Student: Which surface of the target does this antibody Fv cover?

Tutor: A patch of helices, strands and loops on a PIN domain-containing nucleotide-binding protein from Geminocystaceae, where hydrophobic side chains lie among acidic and polar ones. Every structure and change in binding we discuss is computed, not measured.

Student: The target sequence is: MFLVVDANILIGELLRKRGQEIILNPMLTLYVSERVFSEANYELDKRVNFMIQQKRLTQNEGKKRLGDAKLIVESLNMVIFSDYQHLENHAKNLIPRDLNDWETVAISILLDVDIWTKDSDFIGCGRATWTTDTLIYLINANLLTI

The starting antibody is: VH: DVQLQESGPSLVKPSQTLSLTCSVTGDTKRFYRWSWIRKFPGNRLEYMGYVFINGSTRYNPSLKSRISITRDTSKNQYYLDLNSVTTEDTATYYCANGQERYWGQGTLVTVSA VL: DIVLTQSPATLSVTPGNSVSLSCRASQSVSNKLHWYQQKSHESPRLLIKYASDLESGIPSRFRGRGRGTRFRLSINSVETEDFGMYFCQQDIQYPFTFGGGTKLEIK

The predicted pose of the binder on its target:
Amino acid sequence: MFLVVDANILIGELLRKRGQEIILNPMLTLYVSERVFSEANYELDKRVNFMIQQKRLTQNEGKKRLGDAKLIVESLNMVIFSDYQHLENHAKNLIPRDLNDWETVAISILLDVDIWTKDSDFIGCGRATWTTDTLIYLINANLLTI
Amino acid sequence: DVQLQESGPSLVKPSQTLSLTCSVTGDTKRFYRWSWIRKFPGNRLEYMGYVFINGSTRYNPSLKSRISITRDTSKNQYYLDLNSVTTEDTATYYCANGQERYWGQGTLVTVSA
Amino acid sequence: DIVLTQSPATLSVTPGNSVSLSCRASQSVSNKLHWYQQKSHESPRLLIKYASDLESGIPSRFRGRGRGTRFRLSINSVETEDFGMYFCQQDIQYPFTFGGGTKLEIK
């Protein structure tokens, strides 16, 4: 199953064990925009440092958690901006409530892949969307098999 | 661990179609586009174009309608067809992937009578 | 098309010395400028992405810098394995283009 992942999903799931298990599922192929790729790397550092500051993680636990999450990010399929840039105006017209997500819509169109998101701003964009819960259902129901 | 290998004729006559195959082994999940690049005598590189995972293509305008790039997902192969070749199409042809982290060995194609 | 002009065309150096190679773009490419090495009878090898990001497995004696229209590749203490062709490439705008190359050769 081929999906493009929005930033909120990716960043939110990379520090959760269940999220990592979904991302690493061999039946899923996940794409991210160049911007989301960069944002995830930046935001992971911030979130792990905050968890250390809040004493939810030790320094050593934080280093390991961050290292594992970054390896997963590096395993994702990054789509470079120049490959989907020509779809900018079209994609923005399809997601008028959140223009910052146009890149996810553009990649969905370019590669003809569904979107993994929890954001209602994608309603009406003309692309199929999946929430984490619906993906978990498909995985547990064995509907992602060959 | 991704490996690419070009194959096809080393000699093509003018006006014919140059046809090459790129065979890919290893983890192909990471690829969303499959590219062809050529190097002319004199060390000039040209990005010829690519095909996306959904079969859509993007070609260098300098090649106009002469170029076709296609793929066969069942064989992990993708192809270059260059129509109506001239001696100016003599070059080493490379297939490349991974935003050009992975390159094949290259294959020299000579266009000559 | 975006034209990338590399200079010098040929650079002769004694191993152990340091060198700097130039790439100039005809219009801004932001940081979407990448560097490749190609030795004789080998395929191009990606050295640096996004002007300054060293690829995994590339020695730290290679360093890229620049933004916009002017970029440099530096090699500290050139080794005998470093001789060959060096190309810059942009991917900000299709068609993607390469520079004409700099030949690094033994003095």

Tutor: Numbering runs sequentially along each chain. Antibody residues carry HC or LC, for heavy or light chain, and unlabelled residues are the target's. Each round is compared with the template, the best design so far.

Student: The first round makes HC Q99F and LC I92L. HC Gln99, in CDR-H3, hydrogen-bonds to the Met78 backbone and touches Ile80, while LC Ile92 grazes Ser82 and Gln85. What happens?

Tutor: Predicted affinity holds steady, and the template stays. The phenylalanine lies against Met78 and Ile80, perhaps offsetting the lost hydrogen bond. The leucine remains peripheral.

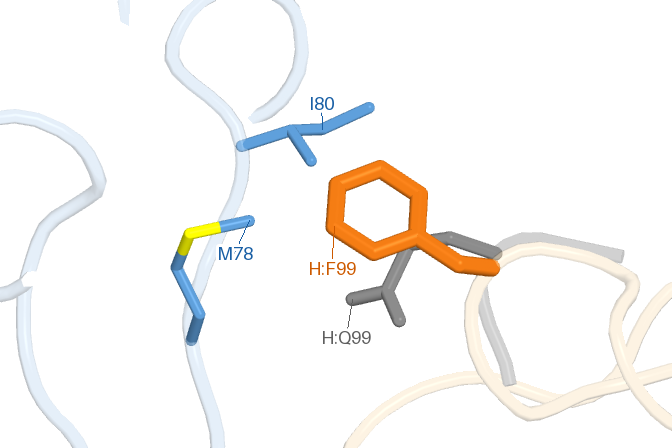
HC Q99F beside Met78 and Ile80, with the old side chain gray, the new one orange and target residues blue. Here and below, any dashes link polar atoms that lie close in one sampled model; the description keeps to bonds found in a majority of the models.

Student: What about HC Y32D with HC R58D? The CDR-H1 tyrosine nestles against Tyr31, Val79, Asp83 and Leu111, hydrogen-bonding to Asp83 and the Ile80 backbone. The arginine bonds to the Ser82 backbone.

Tutor: Predicted affinity falls sharply. HC Asp32 touches only Val79 and Asp83, and HC Asp58 has no stable partner. Lost aromatic packing and repulsion from Asp83 probably contribute.

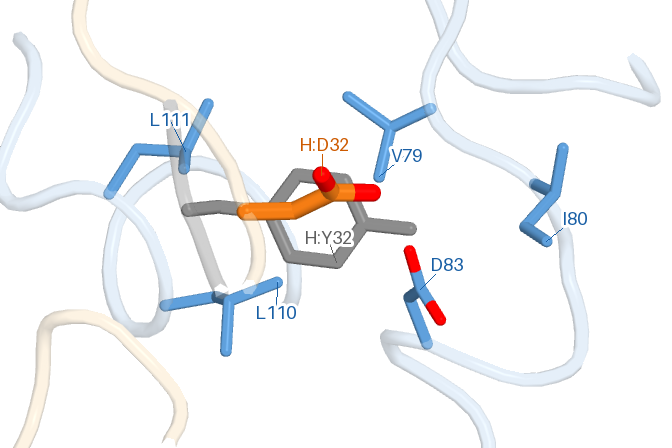
HC Y32D near Val79, Ile80, Asp83 and Leu111, with the old binder laid onto the new pose.

Student: And HC Y50A with HC R58I? These CDR-H2 residues hydrogen-bond to Asp83 and the Ser82 backbone, respectively.

Tutor: The pair is expected to help, and joins the template. Both bonds disappear, and the isoleucine only brushes Ser82, Asp83 and His86. However, HC Arg30 now bonds to Asn77, HC Asn54 makes a backbone-to-backbone bond with Leu110, and LC Tyr94 meets Ser82. Smaller side chains may let the loops settle differently.

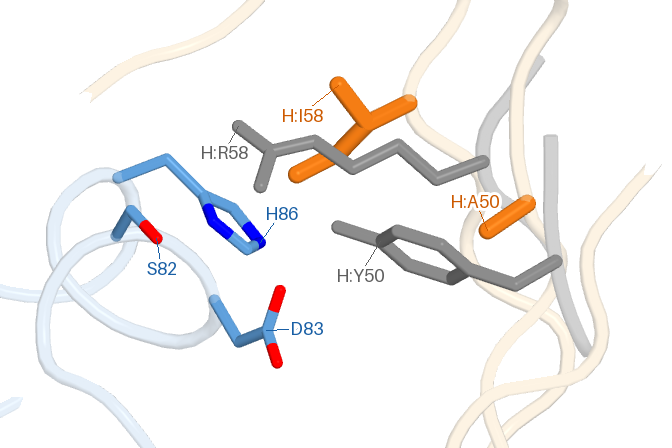
HC R58I and HC Y50A beside Ser82, Asp83 and His86.

Student: Next come HC F31Y and HC F52Y. HC Phe31 skims the target's Tyr31, and HC Phe52 rests on Asp83 and Leu110.

Tutor: Predicted binding is about the same, so neither is kept. HC Tyr52 adds a bond to Asp83 and reaches Leu111, while HC Tyr31 stays marginal. Contacts lost by HC Lys29 and HC Arg30 may cancel the gains.

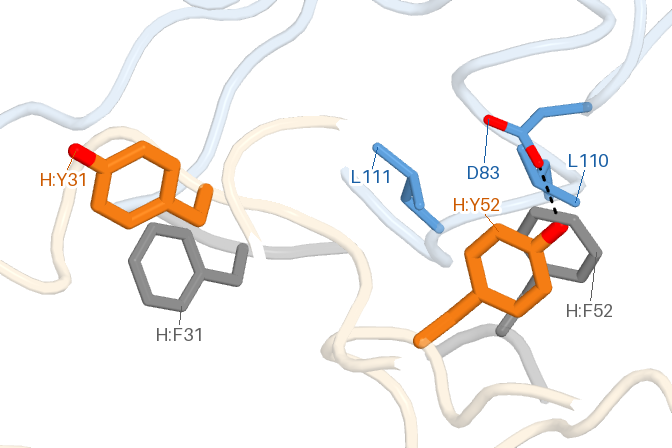
HC F52Y and HC F31Y, with Asp83, Leu110 and Leu111.

Student: How about HC R30N and LC D53N? The arginine touches and hydrogen-bonds to Asn77; the aspartate has no lasting contact.

Tutor: No real change is expected, and the template stands. HC Asn30 touches Asn77 without the bond, suggesting that bond is dispensable. LC Asn53 finds no partner either.

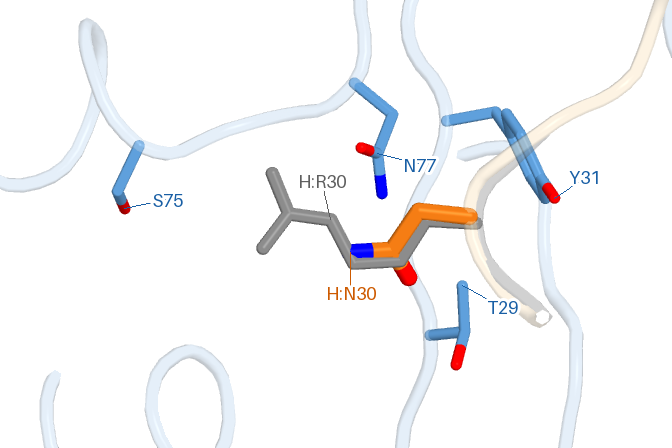
HC R30N near Thr29, Tyr31, Ser75 and Asn77.

Student: What of HC R33Y with LC Y94H? The arginine forms a salt bridge with Asp83. The CDR-L3 tyrosine hydrogen-bonds to Asp83 and leans on Ser82.

Tutor: Predicted affinity stays level, so neither carries forward. The histidine preserves both contacts, but HC Tyr33 hardly reaches Asp83. LC Phe96 gains contact with Ile80, possibly compensating for the salt bridge.

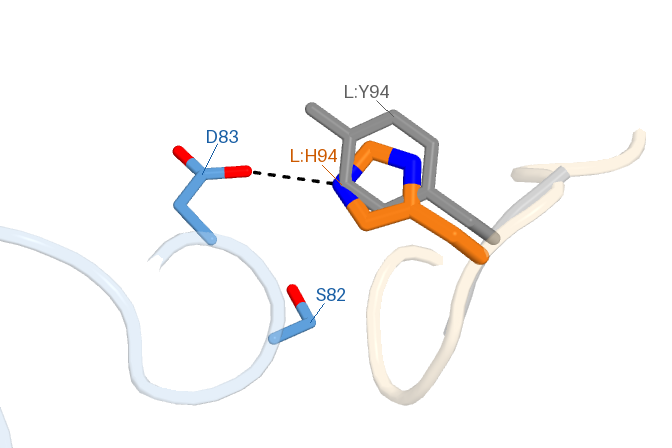
LC Y94H beside Ser82 and Asp83.

Student: Then HC R33K and HC N54S? The arginine has that salt bridge, and the CDR-H2 asparagine bonds to the backbones of Ile109 and Leu110.

Tutor: Predicted affinity rises, and both enter the template. Lysine keeps the bridge, while serine bonds to the Leu110 backbone and touches Leu111 and Asp112. HC Phe52 gains Leu111, HC Ile53 gains Tyr31, and HC Ser56 bonds to the Leu110 backbone, although HC Lys29 loses contacts. CDR-H2 seems to fit more closely, but neither substitution can take sole credit.

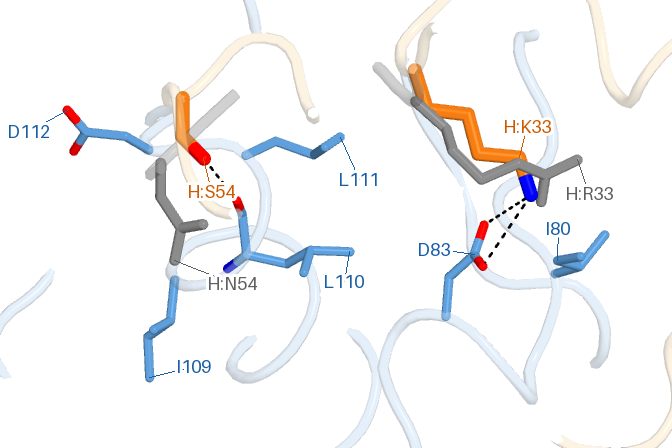
HC N54S and HC R33K, with Asp83, Ile109, Leu110, Leu111 and Asp112.

Student: What do HC Y32R and HC S56T do? The tyrosine still sits among Tyr31, Val79, Ile80, Asp83 and Leu111, and the serine bonds to the Leu110 backbone.

Tutor: They are expected to hurt badly. The antibody cannot be placed reliably, so its new contacts are unknown. Plausibly, a flexible, charged arginine is a poor replacement for a ring in that partly hydrophobic site.

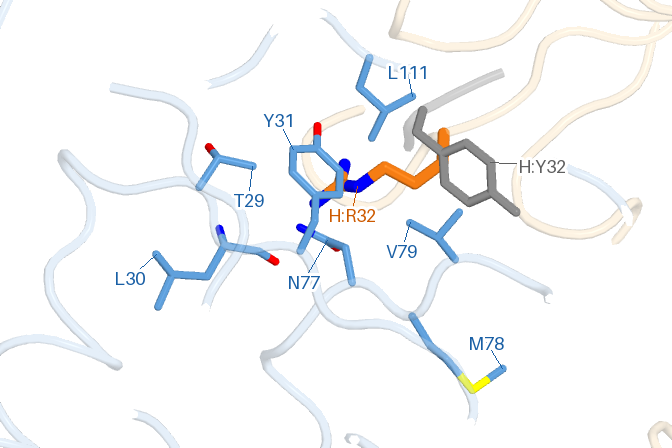
HC Y32R laid onto the earlier design's pose, near Tyr31, Asn77, Val79 and Leu111.

Student: And HC I53G with HC I58K? The first isoleucine contacts Tyr31 and Leu111, the second now Asp83 and His86.

Tutor: The prediction hardly moves, leaving the template as it is. Lysine hydrogen-bonds to His86 and the Ser82 backbone, while glycine gives up packing and its neighbours lose contacts. These effects may balance.

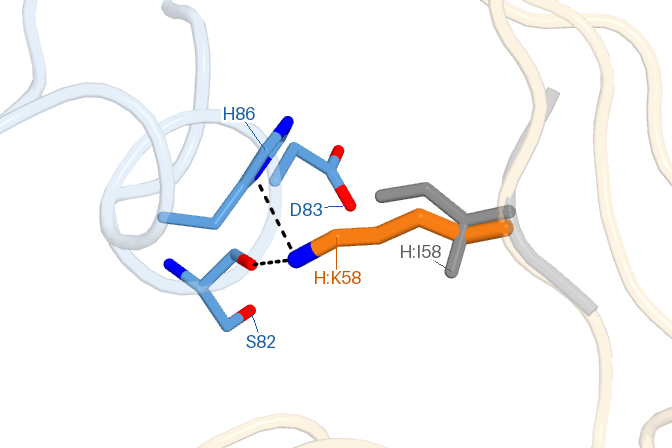
HC I58K beside Ser82, Asp83 and His86.

Student: Next are HC K29L and LC D91A. The lysine lightly brushes residues including Pro26 and Thr29. The CDR-L3 aspartate lies against Ile80, and its backbone bonds to Ser82.

Tutor: Here predicted affinity falls. Leucine remains marginal, and alanine keeps the backbone bond but loses Ile80. That loss may matter, as may lost CDR-H2 contacts with Asp83 and Asp112.

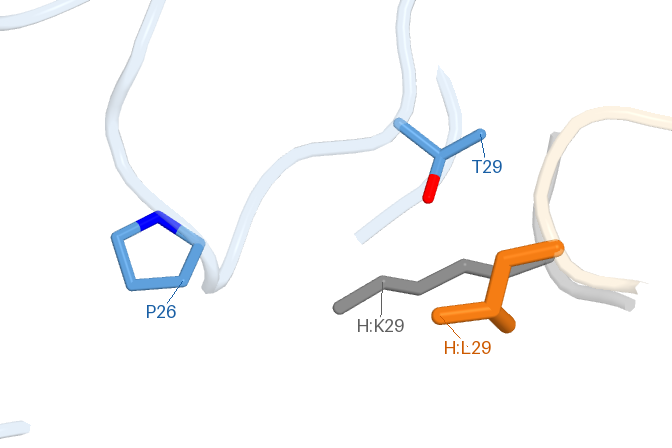
HC K29L near Pro26 and Thr29.

Student: What about HC K33Y with HC Q99F? The lysine pairs with Asp83, and the glutamine bonds to the Met78 backbone.

Tutor: Predicted affinity falls steeply, with no trustworthy structure to explain why. Each new residue appears in a neutral round earlier, but with other partners and templates. Perhaps the interface can spare either polar anchor, but not both.

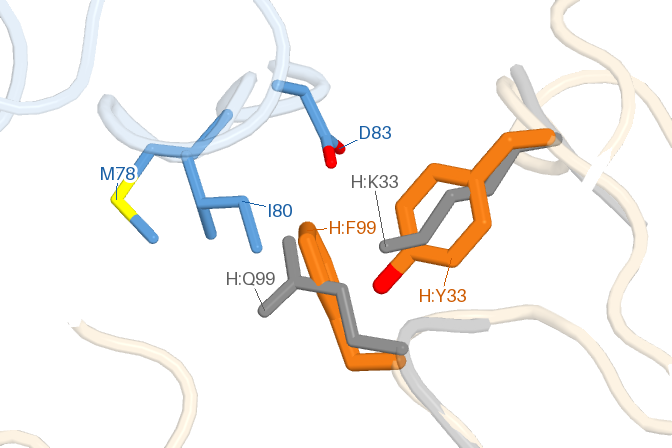
HC Q99F and HC K33Y laid onto the earlier design's pose, with Met78, Ile80 and Asp83.

Student: How do HC S54F and LC F96S fare? The serine engages Leu110, Leu111 and Asp112; the phenylalanine covers Ile80 and Ser82.

Tutor: This round is expected to hurt. HC Phe54 reaches Phe2, Asp112 and Val113 but loses the bond to Leu110. LC Ser96 has no stable contact, and LC Tyr94 lets go of Ser82 and Asp83. The new packing apparently cannot make up for these losses.

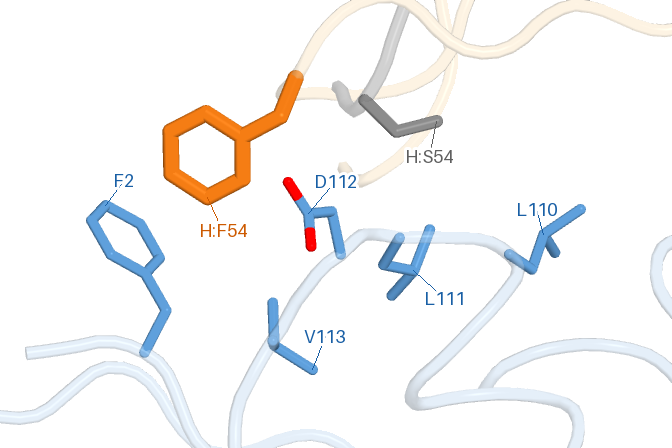
HC S54F among Phe2, Leu110, Leu111, Asp112 and Val113.

Student: And HC Y32F with LC Y94F? Both tyrosines hydrogen-bond to Asp83, and HC Tyr32 also bonds to the Ile80 backbone.

Tutor: Predicted affinity falls. HC Phe32 still meets Tyr31, Val79 and Leu111, but those bonds vanish, and LC Phe94 merely skims Ser82. Only hydroxyls are removed, so at least one of them probably matters.

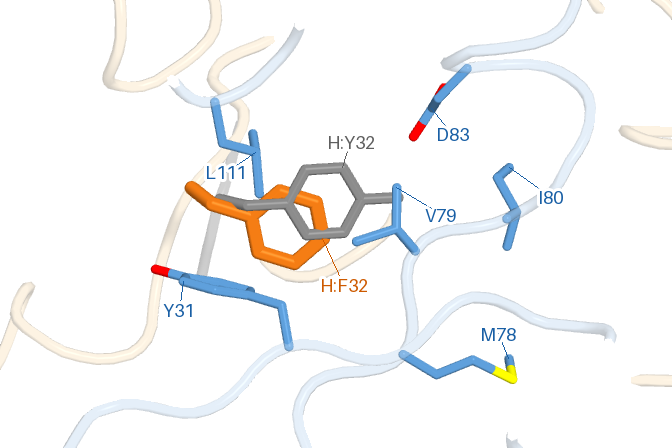
HC Y32F with Tyr31, Val79, Ile80, Asp83 and Leu111.

Student: What of HC R30N and LC D91T? The arginine rests against Asn77, and the aspartate contacts Ile80 and Ser82.

Tutor: Together they are expected to hurt. Asparagine adds hydrogen bonds to Asn77, while threonine keeps Ser82 but loses Ile80. Since HC R30N appears in an earlier neutral round, LC D91T is the likelier cause.

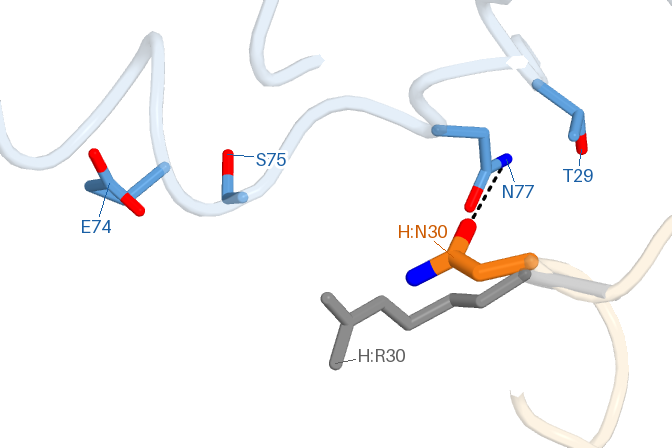
HC R30N near Thr29, Glu74, Ser75 and Asn77.

Student: And HC S54N with LC D91S? The serine engages Leu110 through Asp112, and the aspartate again Ile80 and Ser82.

Tutor: The pair lowers predicted affinity. HC Asn54 retains only the bond to Leu110, and its neighbours lose the contacts gained in round seven. LC Ser91 keeps Ser82 but loses Ile80. Either substitution could contribute.

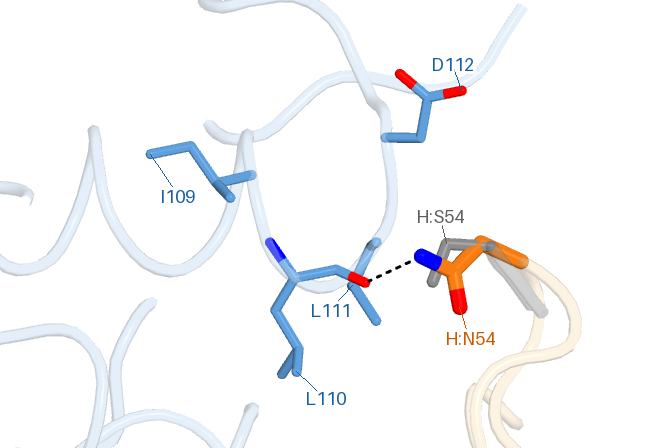
HC S54N beside Ile109, Leu110, Leu111 and Asp112.

Student: Which design is best overall?

Tutor: The template from round seven, carrying HC R33K, Y50A, N54S and R58I. Its predicted binding is far better than the starting antibody's, and its interface is modelled with confidence. Its sequence is: VH: DVQLQESGPSLVKPSQTLSLTCSVTGDTKRFYKWSWIRKFPGNRLEYMGAVFISGSTIYNPSLKSRISITRDTSKNQYYLDLNSVTTEDTATYYCANGQERYWGQGTLVTVSA VL: DIVLTQSPATLSVTPGNSVSLSCRASQSVSNKLHWYQQKSHESPRLLIKYASDLESGIPSRFRGRGRGTRFRLSINSVETEDFGMYFCQQDIQYPFTFGGGTKLEIK

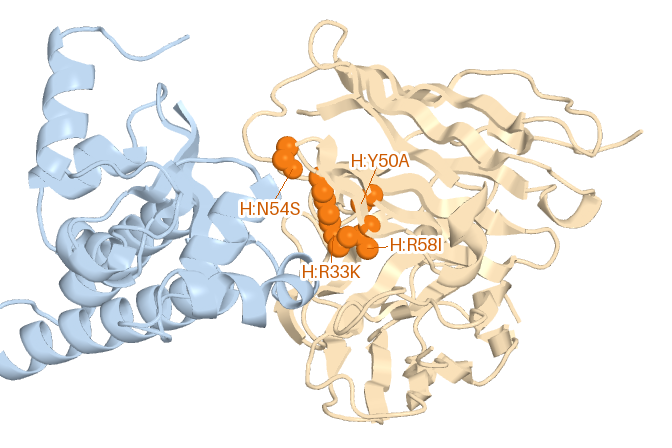
The final complex, with the target pale blue, the binder pale orange and side chains that differ from the start as orange spheres.

Student: So what does this target want from a binder?

Tutor: The predictions favor surrounding Asp83 with hydrogen-bond donors and a positive charge: HC Tyr32, LC Tyr94 and HC Lys33. Around Leu110 and Leu111, they favor hydrophobic HC Phe52 and HC Ile53, with small, polar HC Ser54 and HC Ser56 reaching the backbone. Ile80 appears best covered by LC Asp91 and LC Phe96, while smaller side chains at HC 50 and 58 do well together.

They disfavor a charge at HC 32, removing both tyrosine hydroxyls, uncovering Ile80, and putting aromatics at HC 33 and 99 at once. Because every round pairs its substitutions, each single-position preference remains an inference.